Mutating a minibinder against a Bacillota transposase

The target is a transposase IS116/IS110/IS902 C-terminal domain-containing protein from Bacillota.

Target sequence: MTVGTQMAKREIQSLLKQYEHLQESIADIDEEIEQLVKPIPGAKEMIAMKGVSVLTVATFFGEIGDIAGYEHPRQIQNLAGLTLTLLQSGKFKGQTKITKRGRKRLRKALYLVVRPLVVHNPAFKALHQYYTTRLDHPLKKQESLITLSCKLIRVFYAMATKRFQFDCEKLLQDMPQLSMQEAA

Starting binder: MLTKRQFQLKMADVMAEDTREEKVKAAQKVMKENYGLDFSDERAEELMEWWLDPGEDVNVFLQ

Modelled complex:
Amino acid sequence: MTVGTQMAKREIQSLLKQYEHLQESIADIDEEIEQLVKPIPGAKEMIAMKGVSVLTVATFFGEIGDIAGYEHPRQIQNLAGLTLTLLQSGKFKGQTKITKRGRKRLRKALYLVVRPLVVHNPAFKALHQYYTTRLDHPLKKQESLITLSCKLIRVFYAMATKRFQFDCEKLLQDMPQLSMQEAA
Amino acid sequence: MLTKRQFQLKMADVMAEDTREEKVKAAQKVMKENYGLDFSDERAEELMEWWLDPGEDVNVFLQ
């Protein structure tokens, strides 16, 4: 056994020990986050959605705070500046309760939350595919994710204020096949 | 070089910018500072579009 081989083994062993310590620290933090999320109204229903984790809920509510302080989910959408008209023009109007930095943090949080949903949640995935491939006014990918962020805000607001379980039928009502129950 | 999680956080910051021009410049900065790569505006827009579909590590995009 050469000296270089012994030194490589010691480096690997040290790195593995650091890795184990970090994993233990992550597990402790995850447990603390779970305890903080549990009392949030509707959190159980939110986590039951595919693609929504404890971290998802913590990230969302860490930026918006107490959802009961909002009388309508549109207020949360407006704070983040999520209207397609405002984002397309690059102009933002009418939001006096949030700083520019706070608006960016909320928008960042929504990207981190919604992107996993379009992969792991069948309803969000179907909507994203519909919005980006529909014949009438297809959305660019960013515009679709903004639209889905608005829908997620409404879903979470309803779960937190009315204790609704996730209703994919309501979420999918924008798609033609779900809105065809009545011809006009 | 960023981990997959670090890269996701950086790109979420990029996409949180107010204007397309600010997003492009932020994406270019991420790639310059963390990978030493000078992205054109077009390549930065391709990276942003690629990132919107969650999936592979950025090293796959760079190949």
């Amino acid at each position: 056994m050469t000296v270089g081989t012994q030194m490589a083994k010691r480096e690997i062993q040290s790195l593995l020990k650091q890795y184990e310590h970090l994993q233990e620290s992550i597990a402790d933090i995850d447990e603390e986050i779970e305890q903080l999320v549990k009392p949030i109204p509707g959190a159980k229903e939110m986590i039951a959605m595919k693609g929504v984790s404890v971290l998802t809920v913590a990230t969302f509510f860490g930026e918006i705070g107490d959802i009961a302080g909002y009388e309508h989910p549109r207020q949360i959408q407006n704070l983040a500046g999520l209207t397609l008209t405002l984002l397309q023009s690059g102009k933002f109007k009418g939001q006096t309760k949030i700083t520019k930095r706070g608006r960016k943090r909320l928008r960042k949080a929504l990207y981190l939350v919604v992107r996993p949903l379009v992969v792991h949640n069948p309803a969000f995935k179907a909507l994203h595919q519909y919005y980006t491939t529909r014949l009438d006014h297809p959305l660019k990918k960013q515009e679709s994710l903004i639209t889905l962020s608005c829908k997620l805000i409404r879903v979470f607001y309803a779960m937190a204020t009315k204790r609704f379980q996730f209703d994919c039928e309501k979420l999918l009502q924008d798609m033609p096949q779900l809105s065809m129950q009545e011809a006009a | 070089m960023l981990t997959k999680r670090q890269f996701q956080l950086k790109m979420a910051d990029v996409m949180a910018e107010d204007t397309r021009e600010e997003k492009v410049k932020a994406a270019q900065k991420v790639m310059k500072e963390n990978y030493g790569l000078d992205f054109s505006d077009e390549r930065a827009e391709e990276l942003m579009e690629w990132w919107l579909d969650p999936g592979e590590d950025v090293n796959v995009f760079l190949q």

All structures and binding effects here come from calculation rather than experiment.

Round 1 is p.Ala12Tyr/p.Asp18Leu. Ala12, in the binder's first helix, rests against target Lys108 and Leu112, while Asp18, in the following loop, forms salt bridges with target Lys100, Arg103 and Arg107. The pair is predicted to impair binding severely, and no reliable pose emerges. Tyrosine may crowd a snug spot, and leucine cannot pair with positive charges.

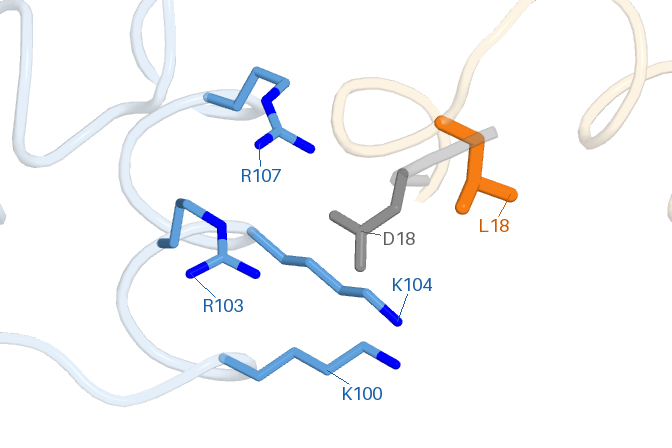
Position 18 with p.Asp18Leu, overlaid on the baseline pose near target Lys100, Arg103, Lys104 and Arg107 (old side chain gray, new one orange, target residues blue). Dashes in these pictures mark polar contacts in a single prediction; the description keeps to bonds found in a majority of the models.

Round 2, p.Leu9Glu/p.Asp18Glu, replaces the first-helix leucine touching target Leu112 and lengthens the loop aspartate. The predicted effect is roughly neutral, so the baseline stays. Glu9 only grazes target Lys108 and Leu112, Glu18 only grazes Arg103 and Arg107, and binder Ala12 loses target Lys108. Extra negative charge near this basic surface may offset the looser fit.

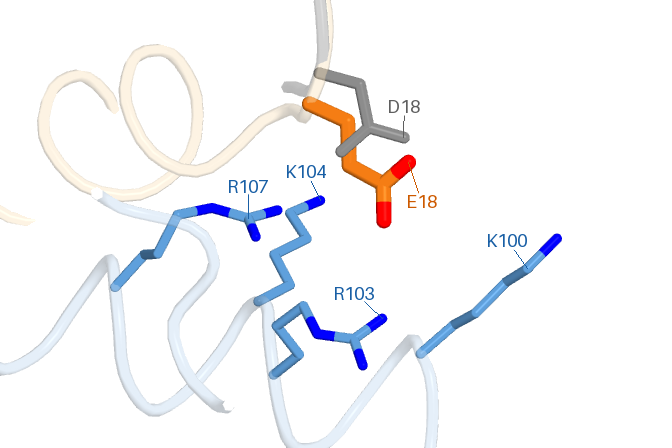
The p.Asp18Glu mutation beside target Lys100, Arg103, Lys104 and Arg107.

Round 3 tries p.Asp13Pro/p.Pro54Arg. Asp13, in helix 1, makes a salt bridge with target Lys108, and Pro54, in helix 3, lies against target Arg115, Val118 and Val119. The calculation strongly disfavors the pair and cannot place the binder with confidence. Proline removes the salt bridge and could kink the helix, while arginine may be repelled by target Arg115.

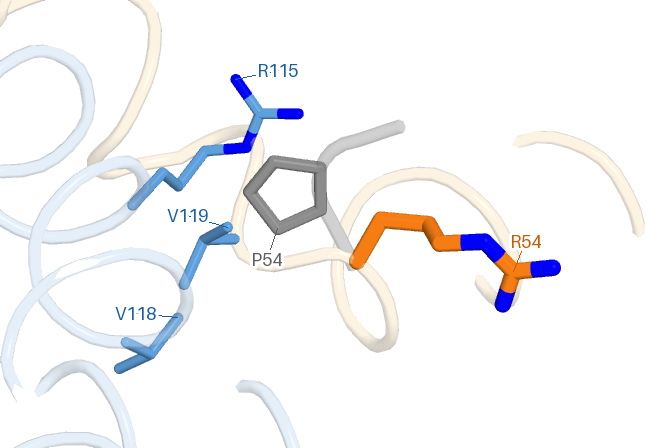
The p.Pro54Arg mutation overlaid on the baseline pose, with target Arg115, Val118 and Val119.

In round 4, p.Arg5His/p.Asp53Met changes a first-helix arginine that brushes target Leu55 and a third-helix aspartate paired with target Lys141. The modelled interaction gets weaker, and the pose is uncertain. Since Arg5 makes so little contact, the lost salt bridge is the likelier cause.

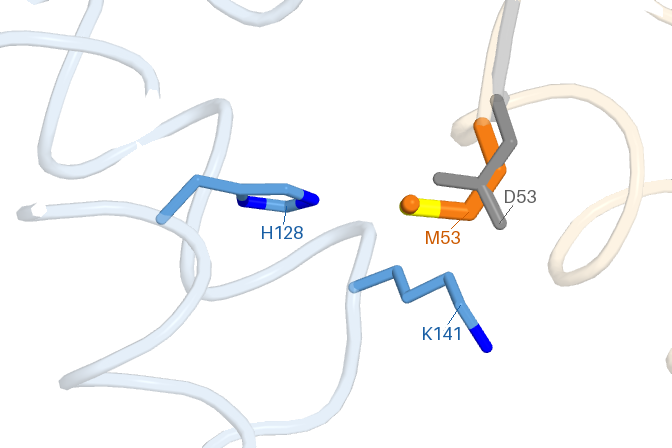
The p.Asp53Met mutation near target His128 and Lys141.

Round 5 is p.Met15Phe/p.Glu17Trp. Met15, in helix 1, leans on target Tyr111, and Glu17, in the loop, forms a salt bridge with target Lys104. The predicted effect is negative. With no dependable pose, the cause is unclear, though a rigid ring may fit against the tyrosine less easily than flexible methionine.

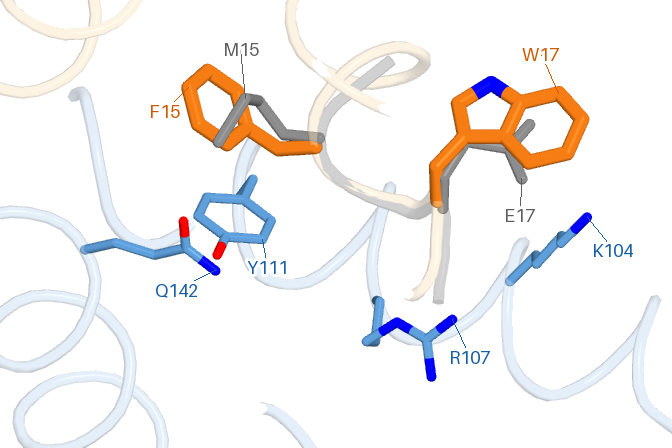
The p.Met15Phe/p.Glu17Trp pair with target Lys104, Arg107, Tyr111 and Gln142.

Round 6, p.Gln8Trp/p.Ala12Trp, alters neighboring turns of helix 1, where Gln8 hydrogen bonds to target Arg115 and Ala12 meets target Lys108 and Leu112. It is predicted to destabilize the complex greatly, and the binder finds no convincing position. Such large rings probably hold the helix away from the target.

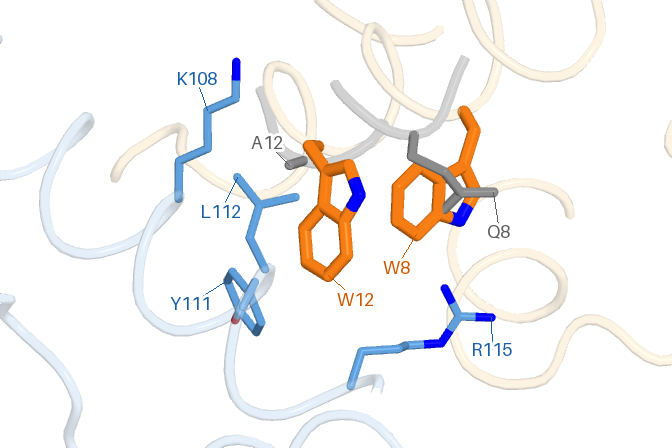
The p.Gln8Trp/p.Ala12Trp pair facing target Lys108, Tyr111, Leu112 and Arg115.

Round 7 tests p.Leu52Trp/p.Pro54Asp in helix 3. Leu52 nestles among target Lys141, Gln142 and Leu145, and Pro54 covers target Arg115 and the nearby valines. This is predicted to impair binding, and the docking is unresolved. Tryptophan may be too large for its niche, or a charge may sit poorly beside the valines.

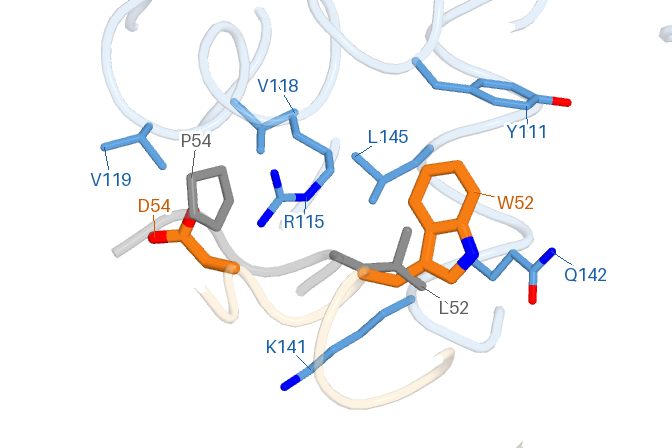
The p.Leu52Trp/p.Pro54Asp pair with target Tyr111, Arg115, Val118, Val119, Lys141, Gln142 and Leu145.

Round 8, p.Glu17Trp/p.Asp18Tyr, replaces both loop acids that pair with target Lys100, Arg103, Lys104 and Arg107. The modelled interaction becomes much weaker, without a trustworthy pose. As in round 1, position 18 loses its charge, which suggests that this basic patch needs an acidic partner.

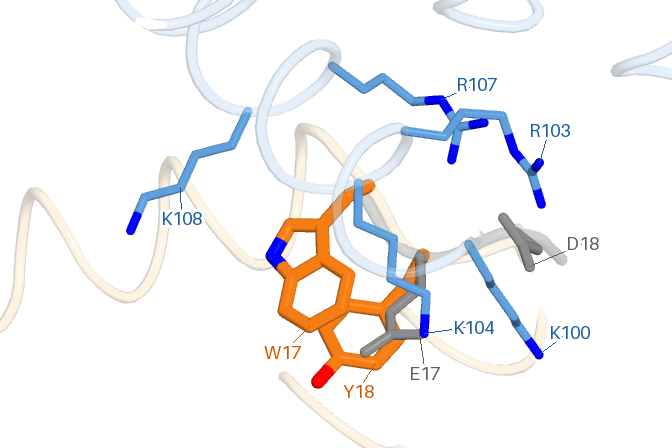
The p.Glu17Trp/p.Asp18Tyr pair overlaid on the baseline pose, with target Lys100, Arg103, Lys104, Arg107 and Lys108.

Round 9 is p.Asp13Arg/p.Asp18Glu, changing the partner of target Lys108 and the loop's partner for the basic patch. The predicted effect is strongly negative, and no clear binding mode appears. Glu18 was tolerated in round 2, so suspicion falls on Arg13, which turns attraction to the lysine into repulsion.

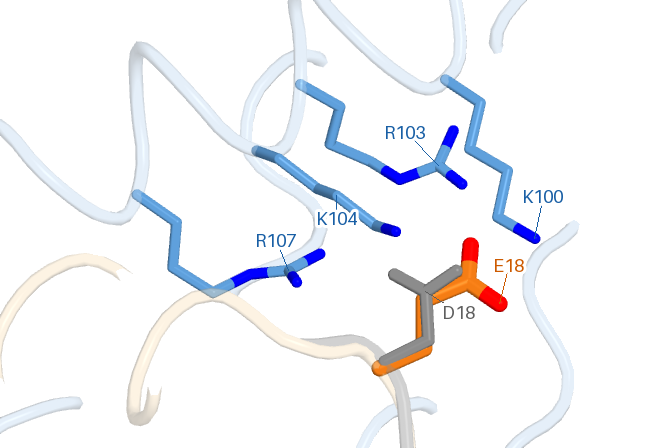
The p.Asp18Glu mutation overlaid on the baseline pose, with target Lys100, Arg103, Lys104 and Arg107.

Round 10 combines p.Asp18Glu/p.Pro54Ile, again at the loop acid and the proline beside target Arg115. The calculation disfavors it. Glu18 merely skims target Lys100, Arg103 and Arg107. Ile54 keeps target Val118 and Val119 but not Arg115, which gains a backbone hydrogen bond with binder Gly55. That gain apparently fails to cover the losses.

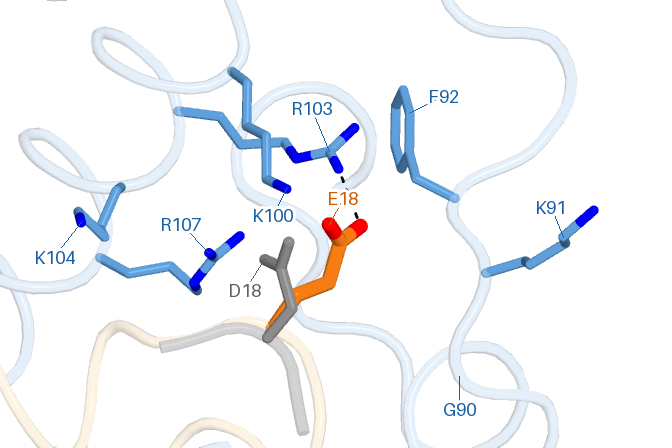
The p.Asp18Glu mutation with target Gly90, Lys91, Phe92, Lys100, Arg103, Lys104 and Arg107.

In round 11, p.Arg5Gln/p.Glu17Met removes the light touch on target Leu55 and the charge paired with target Lys104. It is predicted to destabilize the complex. Gln5 has no lasting contact, Met17 just brushes target Lys104 and Arg107, and binder Asp18 loses its bridge to target Arg103. The loop seems to give up charge pairing with little packing in return.

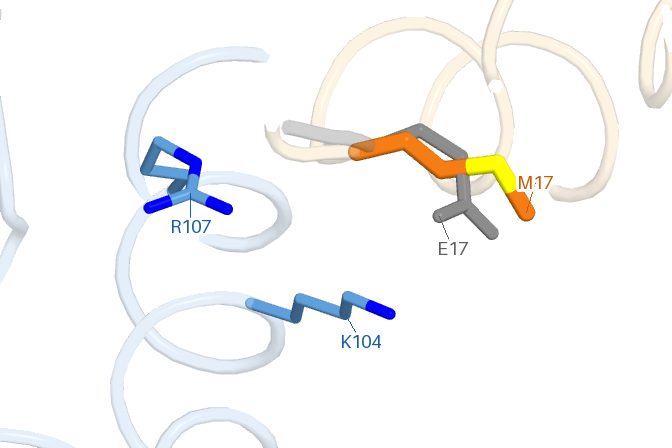
The p.Glu17Met mutation near target Lys104 and Arg107.

Round 12, p.Gln8Trp/p.Ala12Asp, revisits the residues facing target Arg115, Lys108 and Leu112. Predicted binding is badly impaired, and the placement is unreliable. Aspartate might suit the lysine, but it would press a charge against the leucine. Trp8, shared with round 6, could equally be responsible.

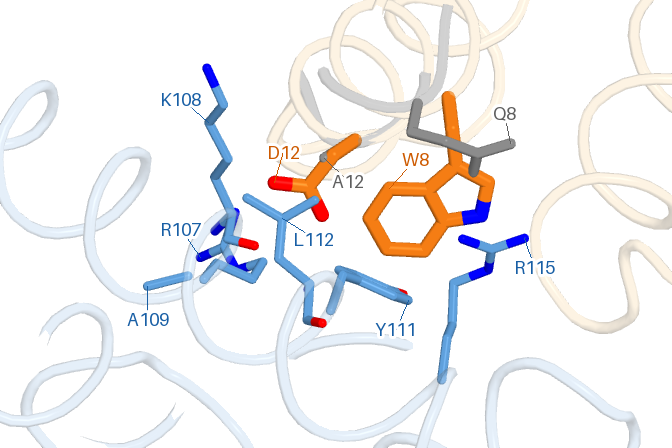
The p.Gln8Trp/p.Ala12Asp pair overlaid on the baseline pose, with target Arg107, Lys108, Ala109, Tyr111, Leu112 and Arg115.

Round 13 is p.Glu49Asp/p.Asn59Glu. Glu49, in helix 3, touches target Lys141 and forms a salt bridge with it, while Asn59, in helix 4, has no regular partner. The pair is predicted to improve binding and becomes the baseline. Asp49 keeps the same interactions and Glu59 stays out of contact, so the contacts do not explain the gain. Added negative charge may help at a distance.

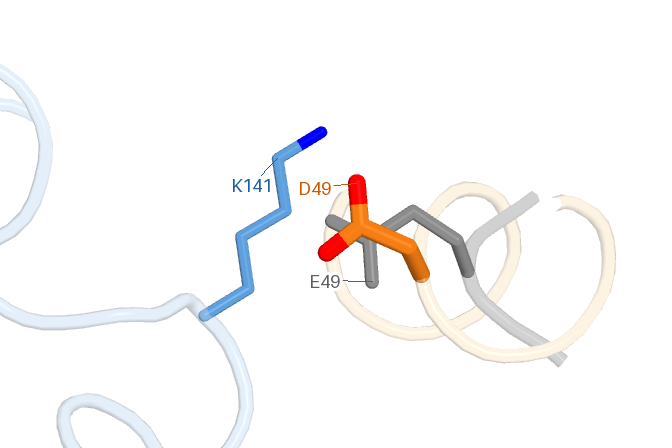
The p.Glu49Asp mutation beside target Lys141.

Round 14 tries p.Asp18Glu/p.Leu52Glu. In this baseline Asp18 bridges to target Arg103 and Arg107, while Leu52 contacts target Tyr111, Lys141, Gln142 and Leu145 and makes a backbone hydrogen bond with target His128. The calculation heavily disfavors the variant and leaves its pose in doubt. Given round 2, Glu52 is the likelier problem, since it puts a charge in a partly nonpolar niche.

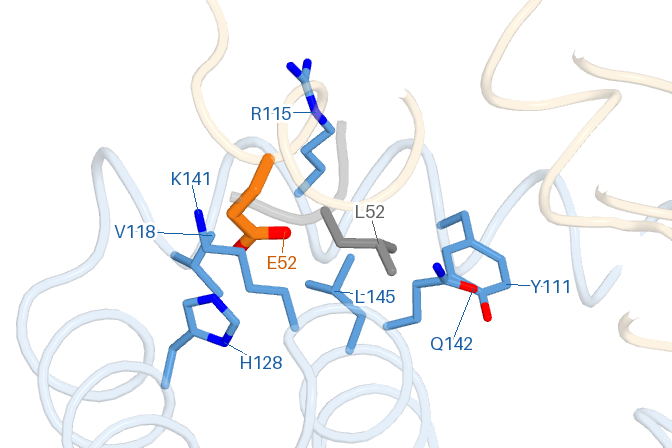
The p.Leu52Glu mutation among target Tyr111, Arg115, Val118, His128, Lys141, Gln142 and Leu145.

Round 15, p.Lys23Gln/p.Leu52Val, changes that same leucine and a second-helix lysine that grazes target Gln142. The modelled interaction gets much stronger, and both mutations are carried forward. Val52 retains target Lys141, Gln142 and Leu145, while Gln23 has no steady partner. Binder Asp49 now touches target Gln142 and hydrogen bonds to its backbone, and binder Asp53 reaches target His128. Both acids lose their salt bridges to target Lys141, and binder Trp51 leaves target Tyr111. The smaller valine may let helix 3 settle differently, and dropping a positive charge may also help, but neither mutation is tested alone.

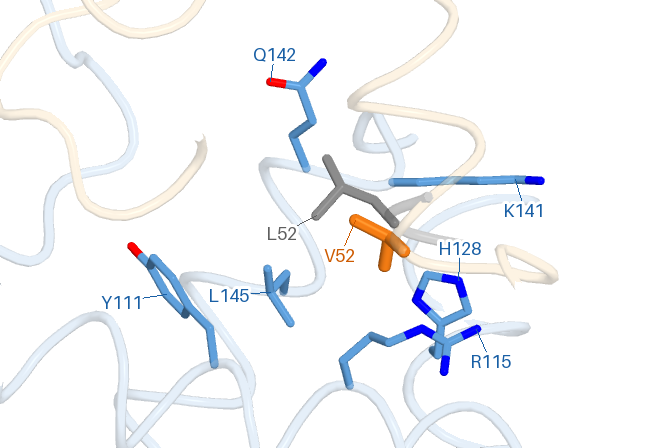
The p.Leu52Val mutation among target Tyr111, Arg115, His128, Lys141, Gln142 and Leu145.

Round 16 is p.Glu17Trp/p.Pro54Asn. Glu17 pairs with target Lys104, and Pro54 now makes a backbone hydrogen bond with target Arg115. The predicted effect is positive, making this the baseline. Trp17 lies against target Lys104, and Asn54 lightly touches target Arg115 and Val119. New binder-to-target links are salt bridges from Asp13 to Lys104 and Asp53 to Lys141, plus a hydrogen bond from Gln23 to Gln142. Binder Ala12 loses target Lys108, and binder Asp49 loses target Lys141 and its hydrogen bond to Gln142. Asp13 seems to take over the charge pairing while tryptophan adds packing. Rounds 5 and 8 may therefore reflect the accompanying mutations or the older baseline more than Trp17 itself.

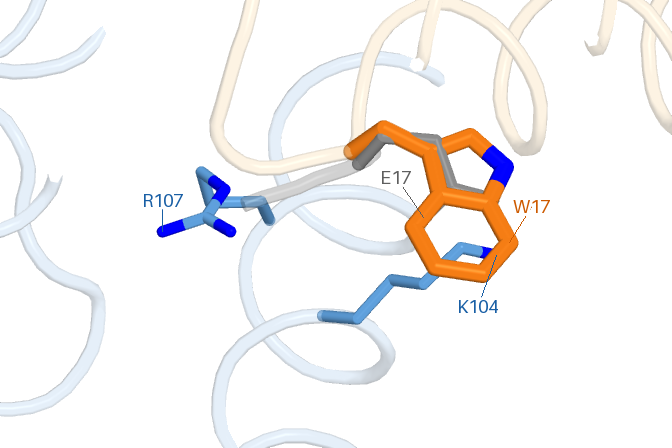
The p.Glu17Trp mutation beside target Lys104 and Arg107.

Round 17 tests p.Gln8His/p.Ala12Leu, where Gln8 hydrogen bonds to target Arg115 and Ala12 touches target Leu112. It is predicted to destabilize the complex substantially and is not kept. His8 contacts the arginine without the hydrogen bond, and Leu12 meets target Tyr111 and Leu112. Binder Leu9, Asp13 and Ala16 lose target Leu112, Lys104 and Arg107, respectively. Binder Met48 gains target Gln142 and binder Glu45 pairs with target Lys140, but binder Arg20 also approaches that like-charged lysine. The larger residue at 12 probably shifts helix 1.

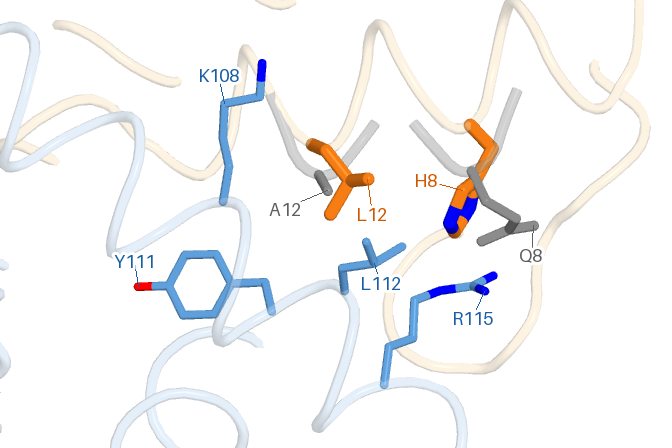
The p.Gln8His/p.Ala12Leu pair facing target Lys108, Tyr111, Leu112 and Arg115.

The best design overall comes from round 16 and carries p.Glu17Trp/p.Lys23Gln/p.Glu49Asp/p.Leu52Val/p.Pro54Asn/p.Asn59Glu. It is predicted to bind far better than the starting binder, with a confidently modelled interface.

Final binder: MLTKRQFQLKMADVMAWDTREEQVKAAQKVMKENYGLDFSDERAEELMDWWVDNGEDVEVFLQ

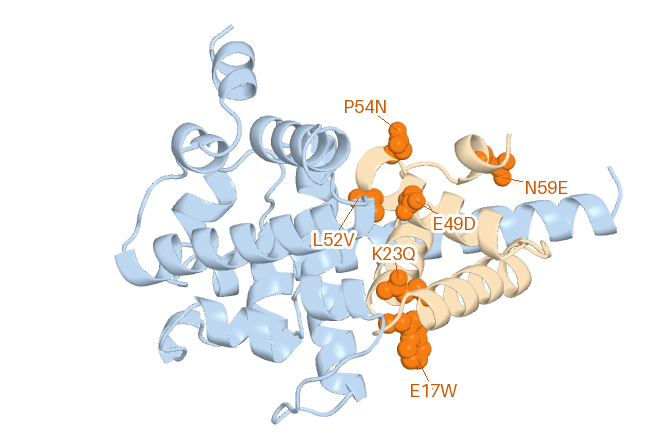
The whole final complex, with the target pale blue, the binder pale orange and side chains that differ from the start as orange spheres.

For this target, the predictions favor a close-fitting first helix, with Gln8 hydrogen bonding to target Arg115, small Ala12 against target Leu112, Met15 against target Tyr111, and Ala16 beside target Lys104, Arg107 and Lys108. They favor acids at binder positions 13 and 18 to meet those basic residues, with room for tryptophan at 17. In helix 3, they favor keeping Trp51 on target Arg115, a compact nonpolar residue at 52 against target Lys141 and Leu145, and aspartate at 53 for target His128 and Lys141. Neutral polar residues suit 23, near target Gln142, and 54.

The calculations argue against enlarging position 12, putting proline or a positive charge at 13, removing the acid at 18 or 53, placing tryptophan or glutamate at 52, and adding charge at 54. Because the mutations all come in pairs, each single-position preference remains an inference.